Researcher: Which surface of the target does this minibinder cover? The target is a surface antigen domain-containing protein from Cupriavidus.

Target sequence: MRQIRSRHARVALLVLVMATAPAHAYFDYFLNGTVIGTLRKDEVPQYIHLYKDALANVPDGGTVPVQFPAVDRRPAITGTLTLERSRMEQGHKCRRVRSDLAQAGRKERWAGWFCQTPDGDWKRQTAKR

Starting binder: SEEEKEEVLIEAAEIAQEIIRKAEEEDENAKEQELEVEDISVDELVEAAKKLKAGEKITYKEARSLLALINKYFFFLKFNQ

Predicted starting complex, target first:
Amino acid sequence: MRQIRSRHARVALLVLVMATAPAHAYFDYFLNGTVIGTLRKDEVPQYIHLYKDALANVPDGGTVPVQFPAVDRRPAITGTLTLERSRMEQGHKCRRVRSDLAQAGRKERWAGWFCQTPDGDWKRQTAKR
Amino acid sequence: SEEEKEEVLIEAAEIAQEIIRKAEEEDENAKEQELEVEDISVDELVEAAKKLKAGEKITYKEARSLLALINKYFFFLKFNQ
């Protein structure tokens, strides 16, 4: 008969791993304090897809809703993505998108530029100014 | 290195989160302030994170802004994959 080993040592090890986790695991952690930081692991690709669909399909001046229902202790996330304007940059279409997110009385606004790649995907253009 | 930048940002996010948590415990209406986040360069973000890690005091609103920028940094890393 094998004895069941305690799991308490493994909990301590997981804490140490969290302290050194790589960047792609960042959204595996629930981070209160901002709206986007509370996206669940399975919601992140959904929000990325919503962004990229909007970039590809929504005309300038258009908006799309953002909705992630309340789940466990994470309050619902609501808001909009607004496609503000487009420009051509060295043969690439670039678009400015504004996000307006709300959660449990917390409101966040952010805007950024995204440029289309040759395969039709979209990449964030990092702030330069 | 890139891994060092990411480690600094993660640690700063944890510090900023605790500042926010404490302030919102003391004033339940603090979070109702609308946050408009101005984008900054990655280098400016990392520098702000290093100062926070080194013990610089920041306000509630500054902590919310910094955390939002760090969260956007990591979100858009996944976006770009």

Modeller: It covers a largely hydrophobic groove, an exposed strand edge and a neighbouring loop. The binder's third helix lies in the groove, among target Ile36, Ile48, Tyr51, Trp110 and Phe114. Its short strand pairs with the target's at Lys107 and Arg109, and its first helix runs along the loop around target Tyr26. All structures and binding outcomes here are computed estimates, with no measurement behind them.

Researcher: Each step alters the parent sequence, meaning the best binder so far. What does N80W do, at the end of the third helix?

Modeller: It is expected to reduce affinity. Binder Asn80 hydrogen-bonds with target Lys123 and Arg124. Tryptophan gives up those bonds and reaches into the pocket of target Ile48, Tyr51, Phe114 and Trp122, and the binder shifts. Binder Phe79 fills that pocket in the parent, so the new ring may be competing for occupied space.

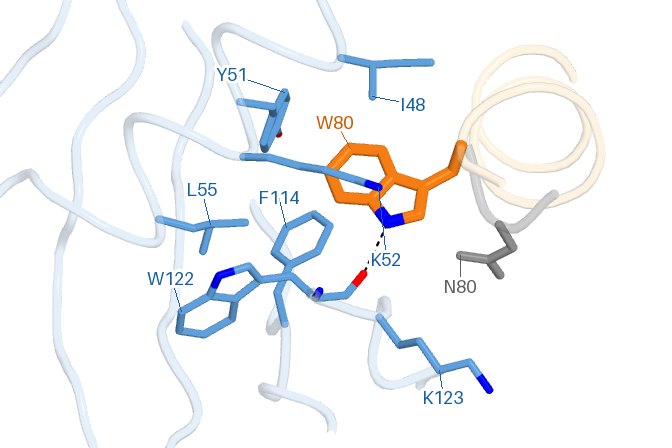
N80W near target Tyr51, Trp122 and Lys123, with the old binder laid onto the new pose, the old side chain gray, the new one orange and target residues blue. Throughout, dashed lines are the polar contacts of just the one model drawn; a bond that most other predictions lack is treated as absent in the text.

Researcher: What about Q17I in the first helix, D39N just past the strand and F75L in the third helix?

Modeller: Together they are expected to reduce affinity sharply. Ile17 cannot make the glutamine's hydrogen bond to the backbone of target Asn32, and neutral Asn39 loses the salt bridge to target Arg124. Leu75 keeps target Ile36, Tyr47 and Ile48 but no longer reaches Phe27, Val44 or Tyr51. The pose also moves, and any of these losses could contribute.

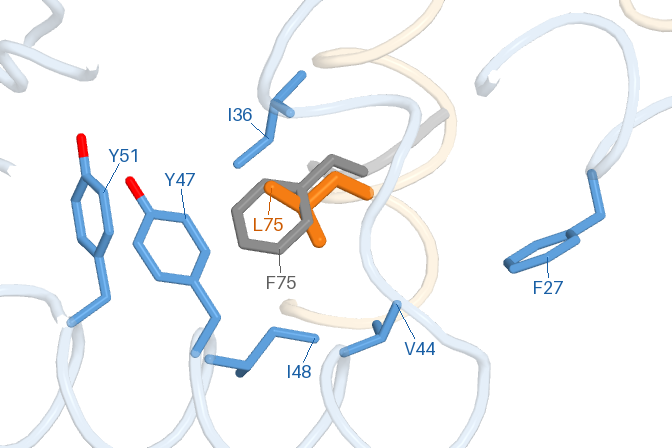
F75L among target Phe27, Ile36, Val44, Tyr47, Ile48 and Tyr51.

Researcher: And F79H, in the third helix?

Modeller: That change is expected to reduce affinity. Binder Phe79 nestles among target Ile48, Tyr51, Lys52, Phe114, Trp122 and Lys123, whereas histidine touches only Val44 and Ile48. A smaller, more polar ring probably suits this greasy pocket poorly.

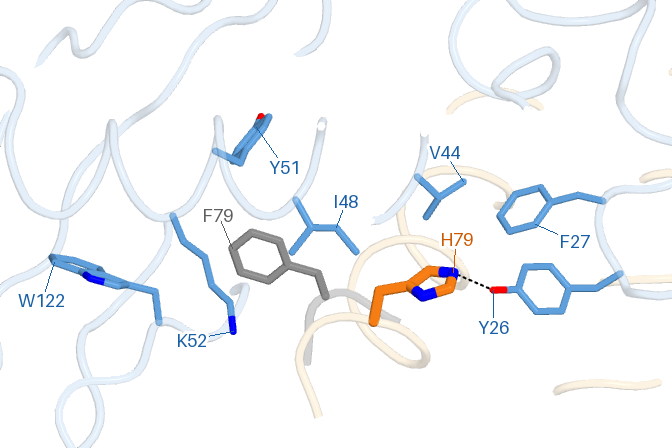
F79H with target Val44, Ile48, Tyr51, Lys52 and Trp122.

Researcher: Suppose E6S, early in the first helix, is combined with F75V.

Modeller: The pair is expected to reduce affinity. Ser6 loses the glutamate's contact with target Ala23. Val75 retains only target Ile36, where phenylalanine spans the groove to Tyr47 and Tyr51. That larger loss is the likelier cause, though this step does not separate them.

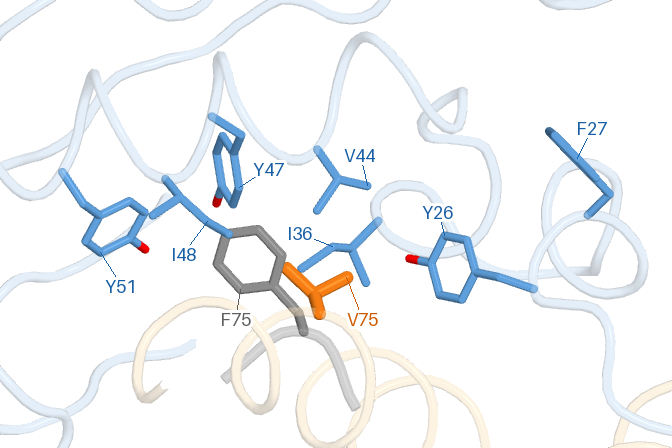
F75V beside target Ile36, Val44, Tyr47, Ile48 and Tyr51.

Researcher: How do I70V and F79W fare, both in the third helix?

Modeller: Predicted affinity stays about the same, so the parent sequence stands. The shorter Val70 lets go of target Tyr26. Trp79 occupies much the same pocket as phenylalanine, adding target Leu55 and a hydrogen bond to the backbone of Trp122. The pocket seems to accept a larger ring, although a gain and a loss could be cancelling.

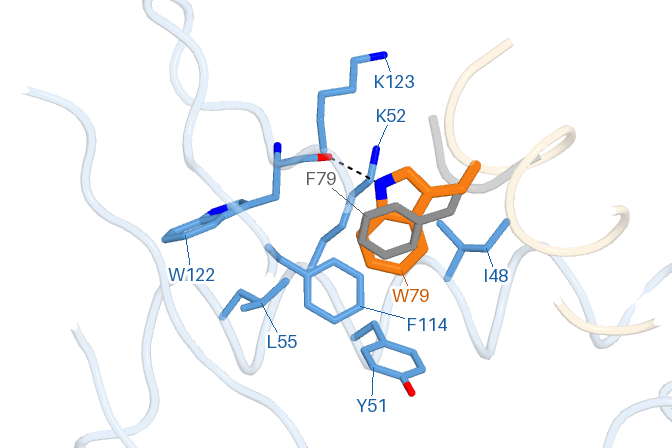
F79W among target Ile48, Tyr51, Leu55, Phe114 and Trp122.

Researcher: What if I10L, in the first helix, comes with F79M?

Modeller: Little change in affinity is expected, and neither is kept. Leu10 rests against target Tyr26 as isoleucine does. Met79 loses target Trp122 and Lys123 but holds Ile48, Tyr51, Lys52 and Phe114. A flexible hydrophobic chain can apparently stand in for the ring.

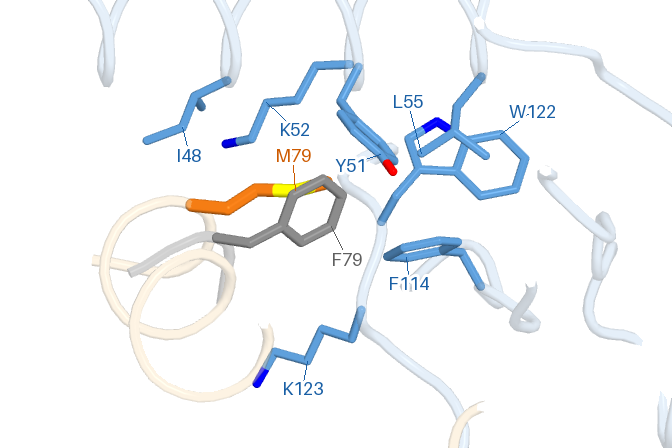
F79M with target Ile48, Tyr51, Lys52, Phe114 and Trp122.

Researcher: Take A13S in the first helix, with L67M and L77F in the third.

Modeller: This combination is expected to reduce affinity. Binder Leu67 sits snugly on target Gly33 and Thr34, while methionine only grazes Asn32 and Thr34. Ser13 loses alanine's faint touch on target Tyr26, and position 77 has no lasting target contact either way. Looser packing at 67 is plausible, but the other changes could disturb the binder's own fold.

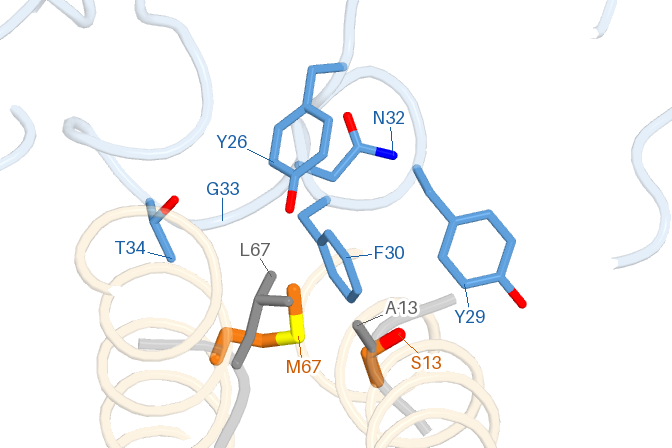
L67M and A13S near target Tyr26, Asn32, Gly33 and Thr34.

Researcher: What does I10V do alone?

Modeller: It is expected to leave affinity essentially unchanged, and is not retained. Valine still meets target Tyr26, so isoleucine's extra carbon appears dispensable.

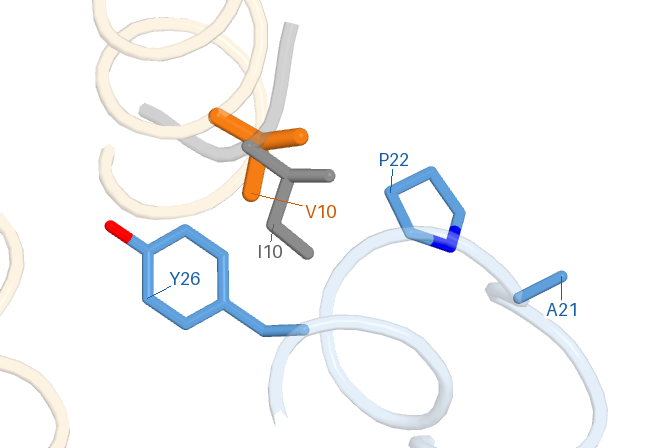
I10V beside target Ala21, Pro22 and Tyr26.

Researcher: And K72M, in the third helix?

Modeller: This change is expected to enhance affinity, and it enters the parent sequence. Both side chains lie against target Ile36 and Trp110. Methionine offers similar reach without a charge, which probably spares the cost of placing lysine's amine among hydrophobic groups. A salt bridge also appears between binder Glu36 and target Arg109, but it shows up in earlier steps that bring no gain.

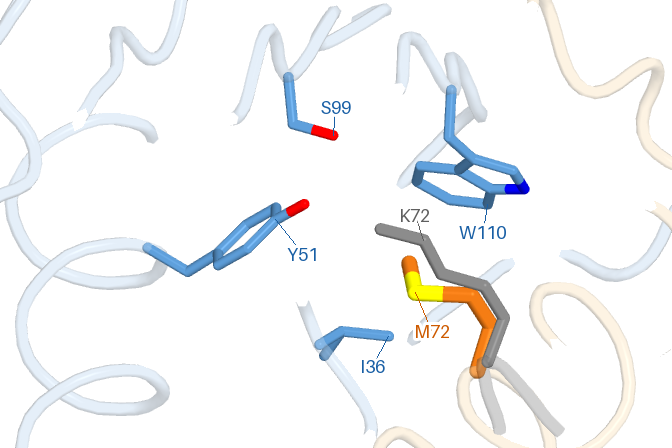
K72M with target Ile36, Tyr51, Ser99 and Trp110.

Researcher: On that parent, what about L35V in the strand together with F79M?

Modeller: They are expected to enhance affinity, and both carry forward. Val35 drops leucine's contact with target Glu108 but preserves the backbone hydrogen bonds to Lys107 and Arg109. Met79 sits among target Ile48, Lys52, Phe114 and Trp122, giving up the ring's contacts with Tyr51 and Lys123. Elsewhere, the backbone of binder Ile40 gains a bond to target Arg124. Valine's preference for strands may steady the pairing, but neither change is tested alone.

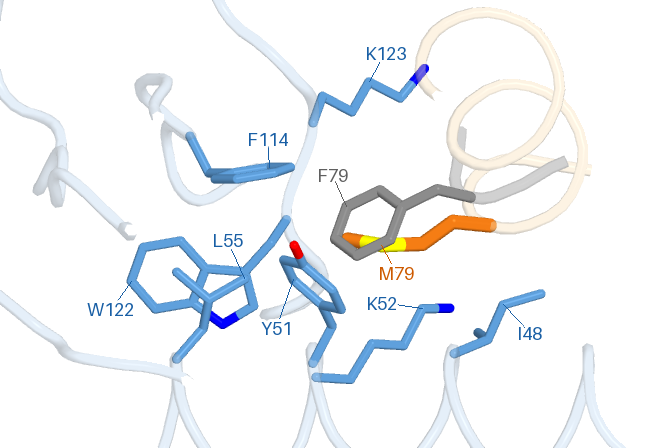
F79M amid target Ile48, Tyr51, Lys52, Phe114 and Trp122.

Researcher: What happens with D39G, in the loop after the strand?

Modeller: It is expected to reduce affinity. The backbone bond to target Ala111 survives, but glycine has no side chain to lean on Trp110 or form aspartate's salt bridge with Arg124. It may also loosen the loop. Asparagine loses the same bridge in the earlier combination, consistent with the negative charge mattering.

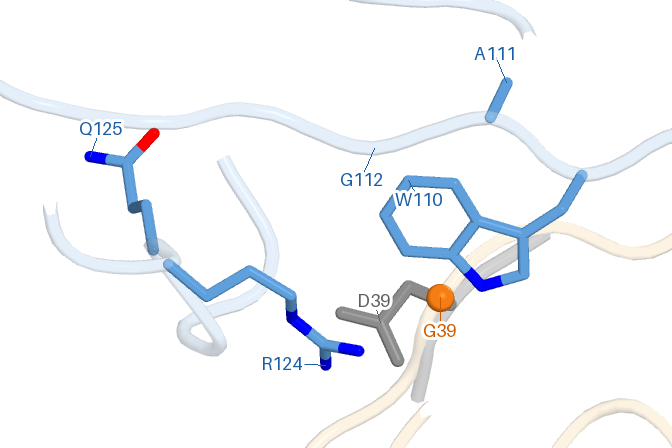
D39G near target Trp110, Ala111 and Arg124.

Researcher: How does I10L behave by itself?

Modeller: No real difference in affinity is expected, so the parent stays. Leucine, like isoleucine and valine, touches target Tyr26, which seems indifferent to their branching.

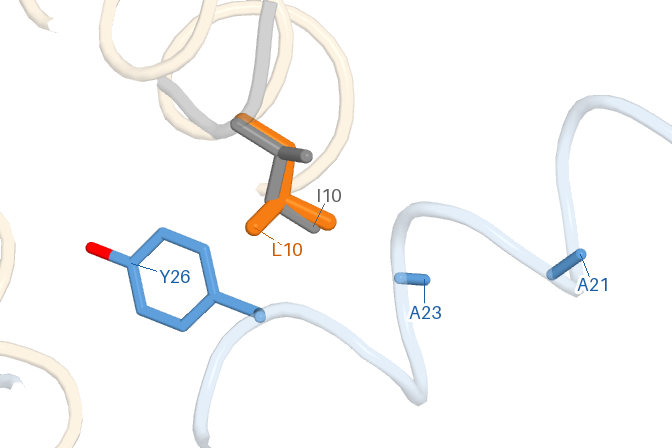
I10L beside target Ala21, Ala23 and Tyr26.

Researcher: And E6Q together with I10L?

Modeller: Predicted affinity again holds level, and the pair is set aside. Leu10 maintains the contact with target Tyr26, while Gln6 loses the one glutamate makes with Ala23.

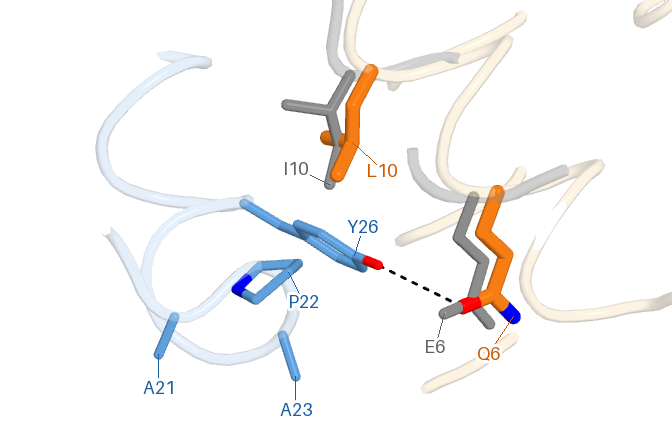
I10L and E6Q near target Ala21, Pro22, Ala23 and Tyr26.

Researcher: What about E6Q alone?

Modeller: Affinity is expected to remain much the same, leaving the parent in place. Neither the charge at binder position 6 nor its contact with target Ala23 seems important. That points further toward F75V as the costly partner of E6S.

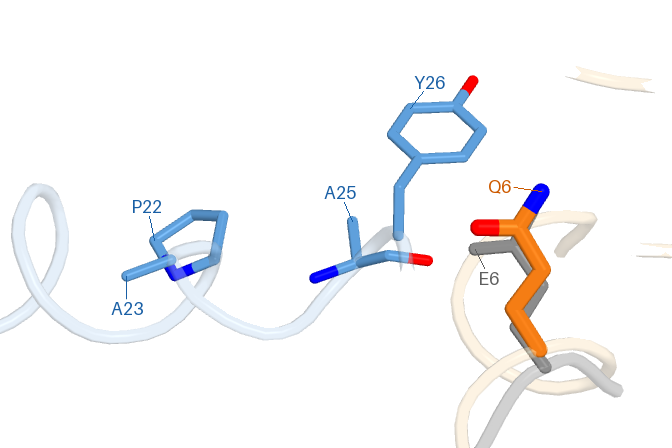
E6Q beside target Pro22, Ala23, Ala25 and Tyr26.

Researcher: Consider V37P in the strand with R64S in the third helix.

Modeller: These are expected to reduce affinity greatly. Binder Val37 makes backbone hydrogen bonds with target Arg109 and Ala111 and lies against Trp110. Proline, which lacks a backbone NH and fits strands poorly, merely brushes those residues. Ser64 loses arginine's contact with target Arg106 and its hydrogen bond to the backbone of Lys107. Any relief from separating the like-charged arginines seems outweighed. Several contacts outside the strand vanish too, and the blame cannot be divided.

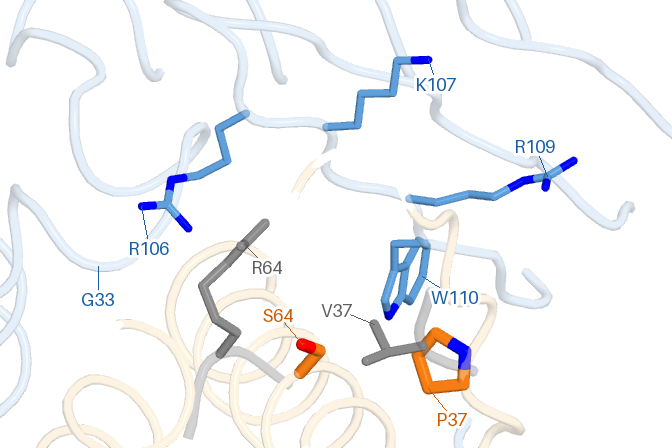
V37P and R64S with target Arg106, Lys107, Arg109 and Trp110.

Researcher: What if E6Q and I10L are joined by A68L, in the third helix?

Modeller: The trio is expected to enhance affinity and becomes the parent sequence. Binder Ala68 hardly reaches target Thr34 and Glu108, whereas leucine settles against Glu108, probably filling a gap beside the target strand. Gln6 has no stable target contact, and Leu10 now just skims Tyr26. Since those two changes make no difference on the same parent, the credit goes most reasonably to A68L.

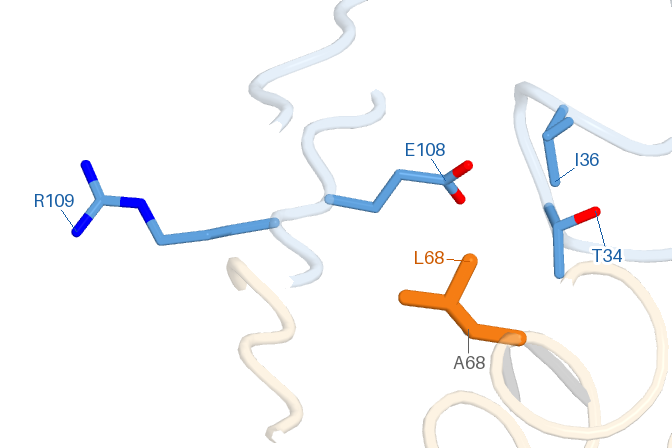
A68L with target Thr34, Ile36, Glu108 and Arg109.

Researcher: And E32D, in the loop before the strand?

Modeller: It is expected to have little effect on affinity and is not adopted. Both acidic side chains make only glancing contact with target Gly105, so shortening one alters little.

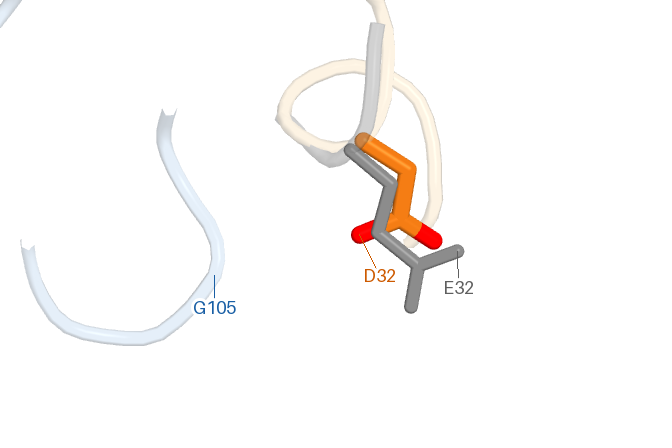
E32D beside target Gly105.

Researcher: Which design comes out best overall?

Modeller: The one carrying E6Q, I10L, L35V, A68L, K72M and F79M. It is expected to enhance affinity greatly over the starting binder, and its interface is predicted with confidence.

Final binder: SEEEKQEVLLEAAEIAQEIIRKAEEEDENAKEQEVEVEDISVDELVEAAKKLKAGEKITYKEARSLLLLINMYFFFLKMNQ

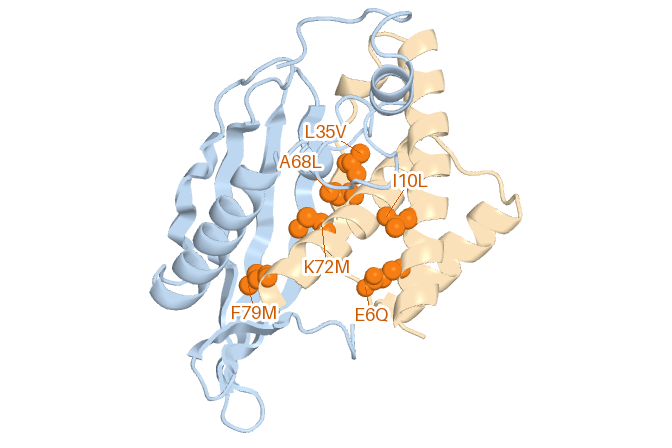
The whole final complex, with the target pale blue, the binder pale orange and side chains that differ from the start as orange spheres.

Researcher: So what does this target want from a binder?

Modeller: The predictions favor a hydrophobic helix face in the groove. On the binder, that means methionine rather than lysine at 72, against target Ile36 and Trp110, and leucine at 68, against Glu108. Phe75 spans the groove, and both designs with a smaller residue there fare worse, though each carries other changes. Phe76 adjoins target Trp110 and Phe114 but is never varied. Position 79 accepts phenylalanine, methionine or apparently tryptophan, while histidine there and tryptophan at 80 are disfavored.

They also favor an intact strand pairing, with binder Val35 and Val37 bonded to the backbone of target Lys107, Arg109 and Ala111, and Asp39 facing target Arg124. Avoid glycine at 39 and probably proline within the strand. Binder Gln17, Arg64 and Leu67 look worth keeping, on evidence from combined changes only. Positions 6, 10 and 32, at the rim, appear tolerant of conservative substitutions.